Scientist: The target is a cupin domain-containing protein from Betaproteobacteria, possibly a single domain of it: MGGPDYSPVFGGCVEGDRMMVAVMRAPAGKFADLHSHPNEQWIYILEGRLEFHIEDQVQILGPGAVIYIPAEKLHKAGALPDSDCVFFTCKDAASGLHGTKHPE

The starting antibody Fv, numbered sequentially along each chain, is: VH: EVKLEESGGGLVQPGGSLKLSCAASGFKFSIYSLSWVRQTPDKRLELVAATNALGEVAYYPDSVKGRFTISRDRAKNTLYLQMSSLKSEDTAMYYCTRDSPVSPYYLAYWGQGTLVTVSA VL: DIVMTQSQKFMSTSVGDRVTVTCKASQNIDSRLAWYQQKPGQSPKGLIYSASTRASGVPDRFIGSGSGTDFTLTISNVQSGDLAEYFCQQTDYPLLTFGAGTKLELK

Predicted complex (target, then binder):
Amino acid sequence: MGGPDYSPVFGGCVEGDRMMVAVMRAPAGKFADLHSHPNEQWIYILEGRLEFHIEDQVQILGPGAVIYIPAEKLHKAGALPDSDCVFFTCKDAASGLHGTKHPE
Amino acid sequence: EVKLEESGGGLVQPGGSLKLSCAASGFKFSIYSLSWVRQTPDKRLELVAATNALGEVAYYPDSVKGRFTISRDRAKNTLYLQMSSLKSEDTAMYYCTRDSPVSPYYLAYWGQGTLVTVSA
Amino acid sequence: DIVMTQSQKFMSTSVGDRVTVTCKASQNIDSRLAWYQQKPGQSPKGLIYSASTRASGVPDRFIGSGSGTDFTLTISNVQSGDLAEYFCQQTDYPLLTFGAGTKLELK
Repeated sequence: MGGPDYSPVFGGCVEGDRMMVAVMRAPAGKFADLHSHPNEQWIYILEGRLEFHIEDQVQILGPGAVIYIPAEKLHKAGALPDSDCVFFTCKDAASGLHGTKHPE
Repeated sequence: EVKLEESGGGLVQPGGSLKLSCAASGFKFSIYSLSWVRQTPDKRLELVAATNALGEVAYYPDSVKGRFTISRDRAKNTLYLQMSSLKSEDTAMYYCTRDSPVSPYYLAYWGQGTLVTVSA
Repeated sequence: DIVMTQSQKFMSTSVGDRVTVTCKASQNIDSRLAWYQQKPGQSPKGLIYSASTRASGVPDRFIGSGSGTDFTLTISNVQSGDLAEYFCQQTDYPLLTFGAGTKLELK
């Protein structure tokens, strides 16, 4: 299952009645555009490192890190160029699966 | 207003070295990817160095790898390009660039450039 | 490396015309493509990102389209200020690569 236009990540998604979960792969060096969604989102990094931007904060996060993305918060992320990043993620199912890309 | 001002270009003999500087202002320096892009006399554009927002990763095309080094000084909000073992094919206008907050790897801002001429 | 090909180095046009500049990527890059305009004596300026989204301040007559490997920049109602060189760039992979440029000239 591929991601939306703003994101190069791909993986398997399982949607339950109230929650969706996925294991996603972010290809090395590729970056998602700045976007938001109505879902809260949790990310748990399994492999590789992710450069993560939210508001005016930037972090590089590796395996074992947990990322919380509040509902409607603008964010972007990408795997560092040295390897893919594999992560587990979950969102609520009622708000849909994909976010909204934001222009400049 | 975002500003990128390059300096340090000039005439240098083959085998020589130069250090380019890019003074940055009008944005939070620490959260953007920064790059050097050169334009050769035939007008072709080529990335020569890039560094990620935190400055922890740098990458270079094979044409300059081992000869050029990108670095940044967060205290001075300045990006650098150290060039060594210069060749005639390195003659170009060198631009400092910053990425887009919205679309990574899109070079939203460009400086005015600094000219490097490598000639015997 | 991802090779970006602009097959036309020069294009002739007249004020008021419609012109289409093409760019081809050597592999699928989805919509991860940018266009730049460079006027004589100036730095490149961003026009389009994500294949079709205009950068701030870019007039509506600049229309980017395409996905995958084949991309176009269409300029409608060409004005004298649009006579410049246009470069495409893939934004999919961090070793950024550019097309060789297409220069738009008056007939």

What is the site like?

Colleague: Target strands present Glu51, His53, Val58, Ile60 and Lys76, while loops supply Gly29 through Leu34, Pro81 and Lys101 through Glu104. Heavy CDR-H2 lies against the strands, and CDR-H3 and the light chain meet the loops. All structures and binding effects here are computational predictions, with no experimental measurements behind them.

Scientist: What does heavy Y105I do in CDR-H3?

Colleague: Predicted affinity falls sharply. Heavy Tyr105 packs against target Gly29 and Phe31 and hydrogen-bonds to the Gly29 backbone. Isoleucine offers neither a flat ring nor a hydroxyl, but the mutant has no reliable pose, so the cause is an inference.

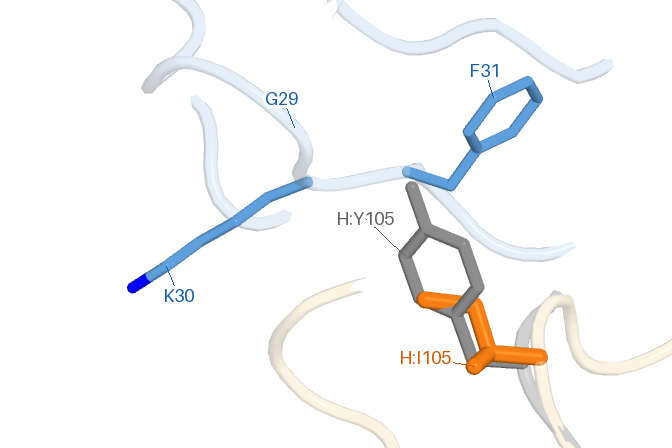
Heavy Y105I near target Gly29, Lys30 and Phe31, with the old side chain gray, the new one orange and target residues blue. Throughout, dashed lines are the polar contacts of just the one model drawn; a bond that most other predictions lack is treated as absent in the text.

Scientist: And next door, heavy Y106F?

Colleague: It scores level with the incumbent, still the starting design. Heavy Tyr106 has no stable target contact and phenylalanine only grazes target Glu104, so the hydroxyl seems dispensable.

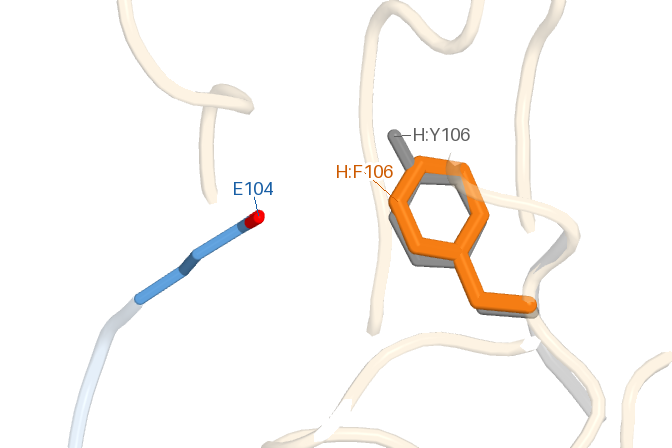
Heavy Y106F with target Glu104.

Scientist: How does light D92I fare in CDR-L3?

Colleague: Predicted binding is much weaker. Light Asp92 forms a salt bridge with target Lys30, which isoleucine cannot do. The mutant cannot be placed with confidence, and the missing charge partner is a plausible reason.

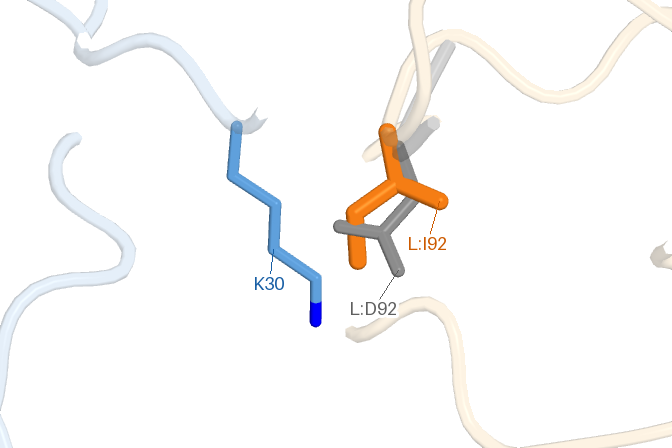
Light D92I, overlaid on the incumbent's pose, with target Lys30.

Scientist: What about light T53W in CDR-L2?

Colleague: Predicted affinity hardly moves. Light Thr53 makes no lasting contact, whereas tryptophan reaches target Lys101 and Pro103. That extra packing brings no evident gain, so threonine stays.

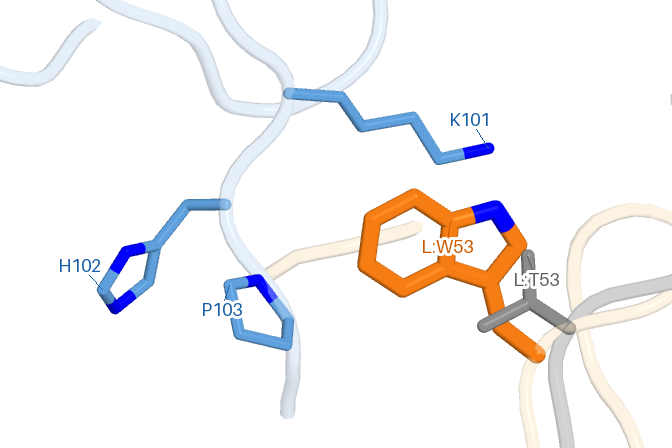
Light T53W with target Lys101, His102 and Pro103.

Scientist: Take heavy V102T together with heavy P104T, both in CDR-H3.

Colleague: This mutant outperforms the start in silico and becomes the incumbent. Heavy Thr102, similar in shape to valine, keeps the backbone hydrogen bond with target Leu34 and the packing on Leu34, Pro103 and Glu104. Heavy Thr104 gives up proline's packing on target Ala32 and Asp33, retains Phe31, and hydrogen-bonds to Lys76. That bond may help, but neither substitution is tested alone.

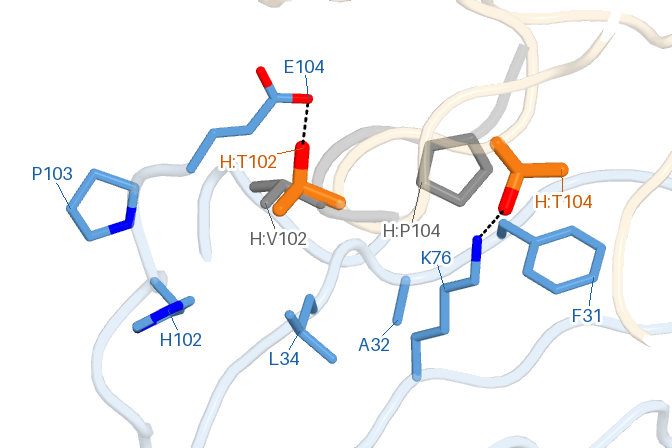
Heavy V102T and P104T with target Phe31, Leu34, Lys76, Pro103 and Glu104.

Scientist: What comes of heavy K28D in CDR-H1 plus light R32G in CDR-L1?

Colleague: Predicted binding is about the same, and neither is kept. Heavy Lys28's hydrogen bond to the target Asp56 backbone disappears, as does light Arg32's packing on target Pro8. Light Ser50 switches from target Lys101 to Asp33, which heavy Ser103 also bonds, and heavy Val57 packs on target Leu80. These contacts may offset the losses.

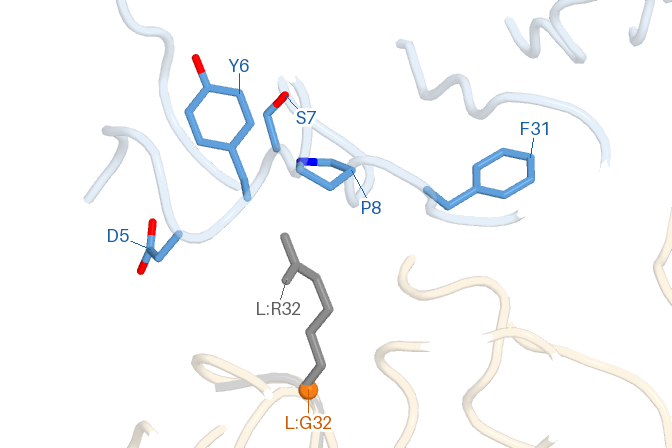
Light R32G with target Tyr6, Ser7 and Pro8.

Scientist: And heavy P101E with heavy S103F, in CDR-H3?

Colleague: The pair scores far below the incumbent. Heavy Pro101 hydrogen-bonds through its backbone to target Lys76, and heavy Ser103 just brushes target Asp33. The mutant has no trustworthy pose, so the new charge, the added bulk or both could be responsible.

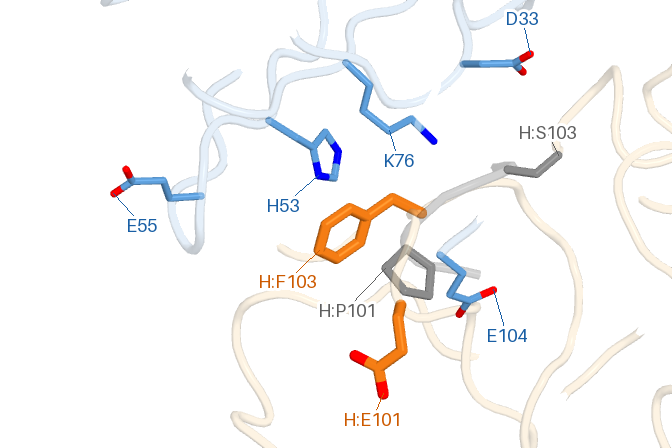
Heavy P101E and S103F with target Asp33, His53 and Lys76.

Scientist: How about heavy I31S in CDR-H1 with light Y49R in the framework?

Colleague: Predicted affinity holds steady, so the incumbent stands. Heavy Ser31 trades isoleucine's packing on target Asp56 and Val58 for a hydrogen bond to the Asp56 backbone. Light Arg49 still packs on target Glu104, but bonds to the backbone of His102 and Pro103 instead of Glu104. Heavy Thr102 and Ser103 gain contacts too, without a net benefit.

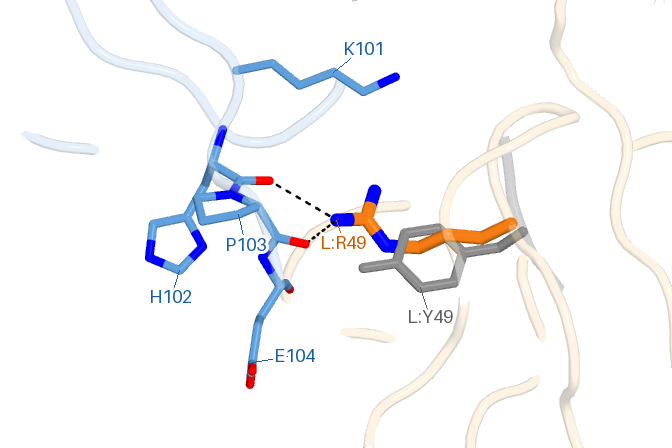
Light Y49R with target His102, Pro103 and Glu104.

Scientist: What does heavy L54Y do in CDR-H2?

Colleague: It ties with the incumbent in silico and is not kept. Heavy Leu54 spans target Val58, Gln59 and Ile60, while tyrosine packs only on Val58. Contacts with target Asp56 and Leu34 also drop away, so the contacts don't explain the tie.

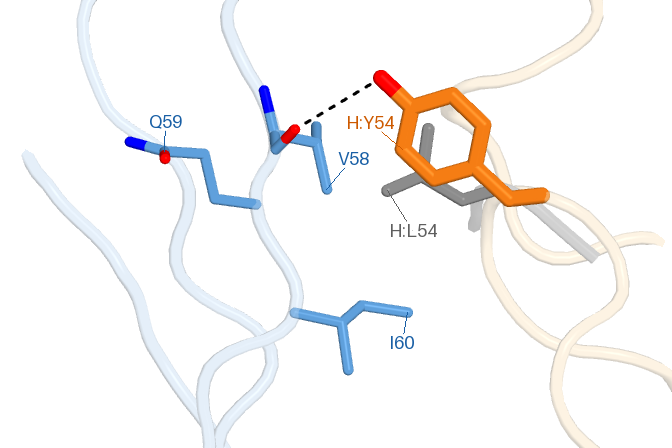
Heavy L54Y with target Val58, Gln59 and Ile60.

Scientist: What happens with light D92Y?

Colleague: Predicted affinity falls steeply. Tyrosine cannot reproduce light Asp92's salt bridge to target Lys30, and no dependable pose emerges. Both isoleucine and tyrosine are neutral and bulkier, suggesting this position needs a compact acid.

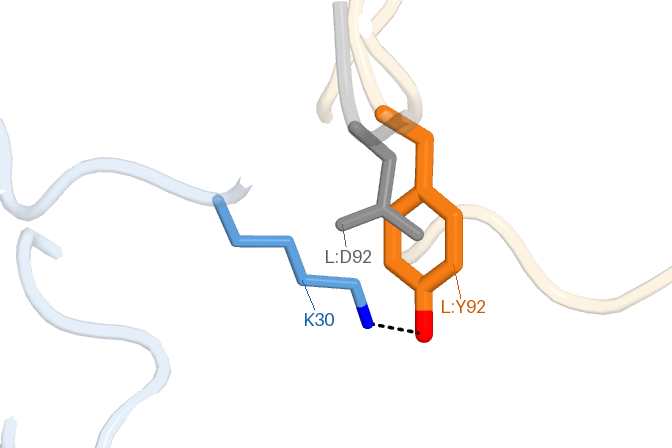
Light D92Y with target Lys30.

Scientist: And heavy Y59W in CDR-H2?

Colleague: Predicted binding is essentially unchanged, and tyrosine stays. Either ring packs on target Pro81, which apparently offers little more to a larger one.

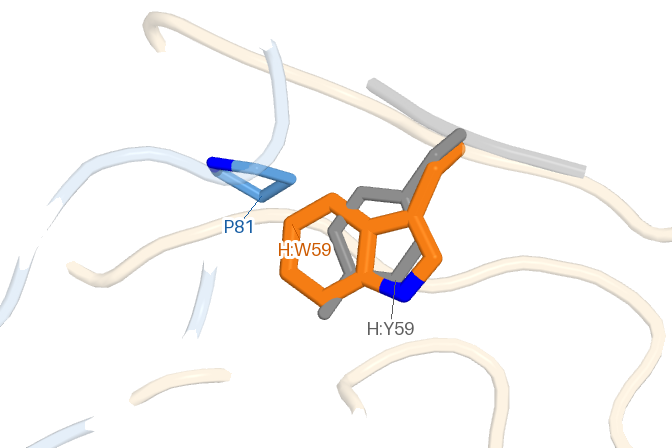
Heavy Y59W with target Pro81.

Scientist: How does heavy Y105V compare?

Colleague: It underperforms the incumbent in silico. Valine loses heavy Tyr105's hold on target Gly29 and Phe31, and heavy Thr102 stops packing on target Leu34. Light Tyr93 picks up target Gly29 and heavy Val57 picks up target Leu80, without making up the difference. Like isoleucine, valine probably cannot cover the surface a ring does.

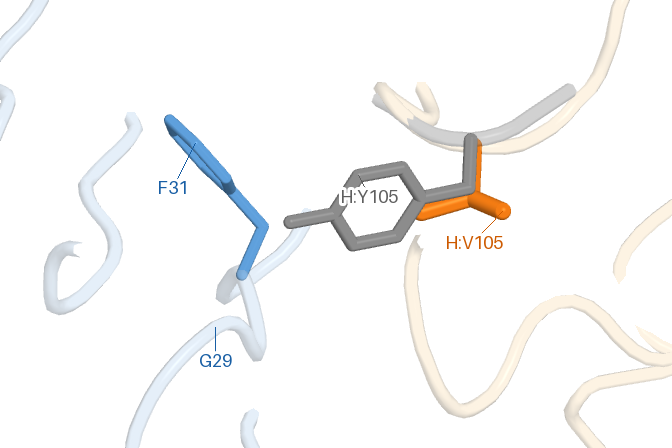
Heavy Y105V with target Gly29 and Phe31.

Scientist: What of heavy A53Y in CDR-H2?

Colleague: Predicted binding is far weaker. Heavy Ala53 only skims the target strands, whereas tyrosine packs on Glu51, Val58, Gln59 and Ile60 and hydrogen-bonds to the backbone there. But heavy Asn52 loses its bond to target Glu51, heavy Leu54 leaves target Val58, and heavy Glu56 leaves target Ile60. The ring seems to displace its neighbors.

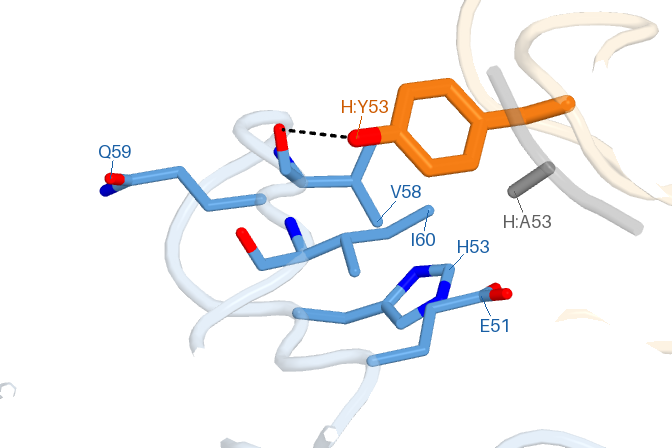
Heavy A53Y with target Glu51, His53, Val58, Gln59 and Ile60.

Scientist: And heavy P101Y?

Colleague: Predicted affinity rises, making this the incumbent. Heavy Tyr101 preserves proline's backbone bond to target Lys76 and adds packing on Leu34, His53 and Lys76. Heavy Asp99 gains a salt bridge to target Lys76, and heavy Val57 packs on target Leu80. Heavy Ser100 loses its bond to target Lys76 and heavy Ile31 leaves target Val58, but the ring plausibly compensates by filling space that proline leaves open.

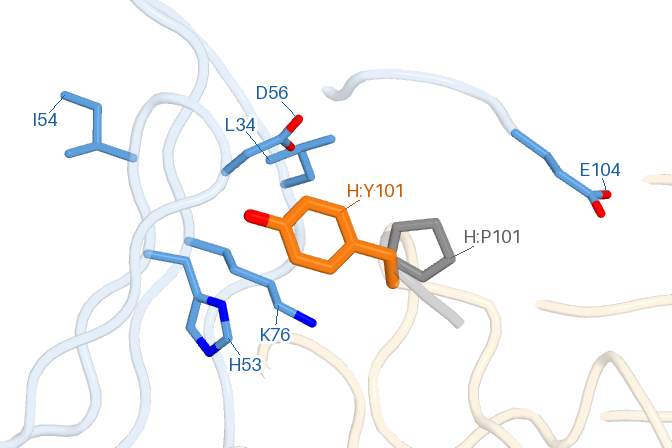
Heavy P101Y with target Leu34, His53 and Lys76.

Scientist: What does light P94F do in CDR-L3?

Colleague: It scores above the incumbent and replaces it. Light Pro94 only packs on target Gly29. Phenylalanine keeps that, reaches target Pro81, and forms a backbone-to-backbone hydrogen bond with Gly29, possibly using the amide hydrogen that proline lacks. Heavy Tyr105 also gains packing on target Lys30.

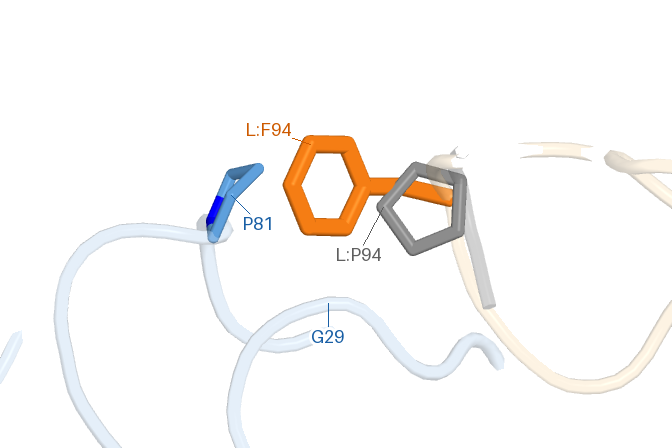
Light P94F with target Gly29 and Pro81.

Scientist: And heavy Y105F with light S50K in CDR-L2?

Colleague: Predicted affinity stays about level, so neither is kept. Heavy Phe105 loses the hydrogen bond to target Gly29 but still packs on Gly29, Lys30 and Phe31. Light Lys50 exchanges serine's bond to target Lys101 for a salt bridge with Asp33. The ring seems more important than its hydroxyl, though the salt bridge could mask a loss.

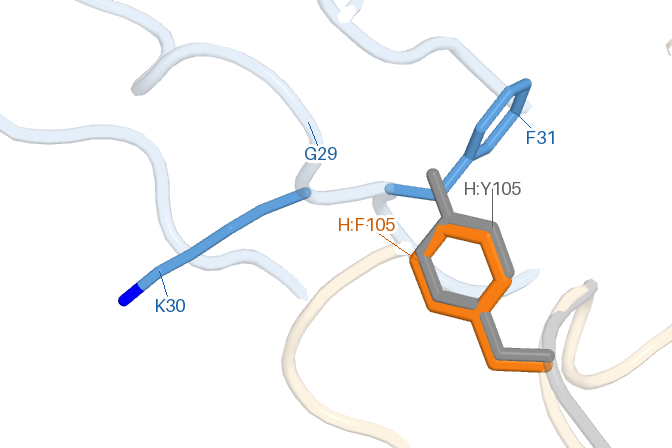
Heavy Y105F with target Gly29, Lys30 and Phe31.

Scientist: Which design is best overall?

Colleague: The one carrying heavy P101Y, V102T and P104T and light P94F. Its predicted binding is far stronger than the start's, with a confidently modelled interface: VH: EVKLEESGGGLVQPGGSLKLSCAASGFKFSIYSLSWVRQTPDKRLELVAATNALGEVAYYPDSVKGRFTISRDRAKNTLYLQMSSLKSEDTAMYYCTRDSYTSTYYLAYWGQGTLVTVSA VL: DIVMTQSQKFMSTSVGDRVTVTCKASQNIDSRLAWYQQKPGQSPKGLIYSASTRASGVPDRFIGSGSGTDFTLTISNVQSGDLAEYFCQQTDYFLLTFGAGTKLELK

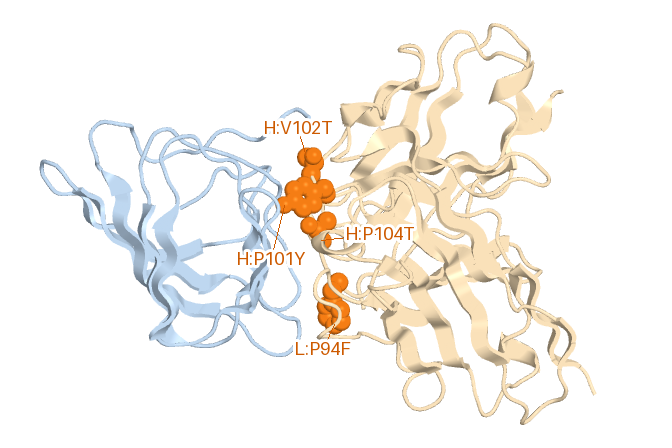
The final complex, with the target pale blue, the binder pale orange and side chains that differ from the start as orange spheres.

Scientist: So what does this target want from a binder?

Colleague: The predictions favor aromatic rings at heavy 101 against target Leu34, His53 and Lys76, at heavy 105 over target Gly29 through Phe31, and at light 94 beside target Gly29 and Pro81. They favor aspartate at light 92 for target Lys30, and the threonine pair at heavy 102 and 104, bonding to target Leu34 and Lys76. Heavy 53 is best kept small, so its neighbors can reach the strands.

They disfavor branched aliphatic residues at heavy 105, bulky neutral ones at light 92, and glutamate at heavy 101 combined with phenylalanine at heavy 103. Larger rings at light 53 or heavy 54 and 59 bring no predicted gain.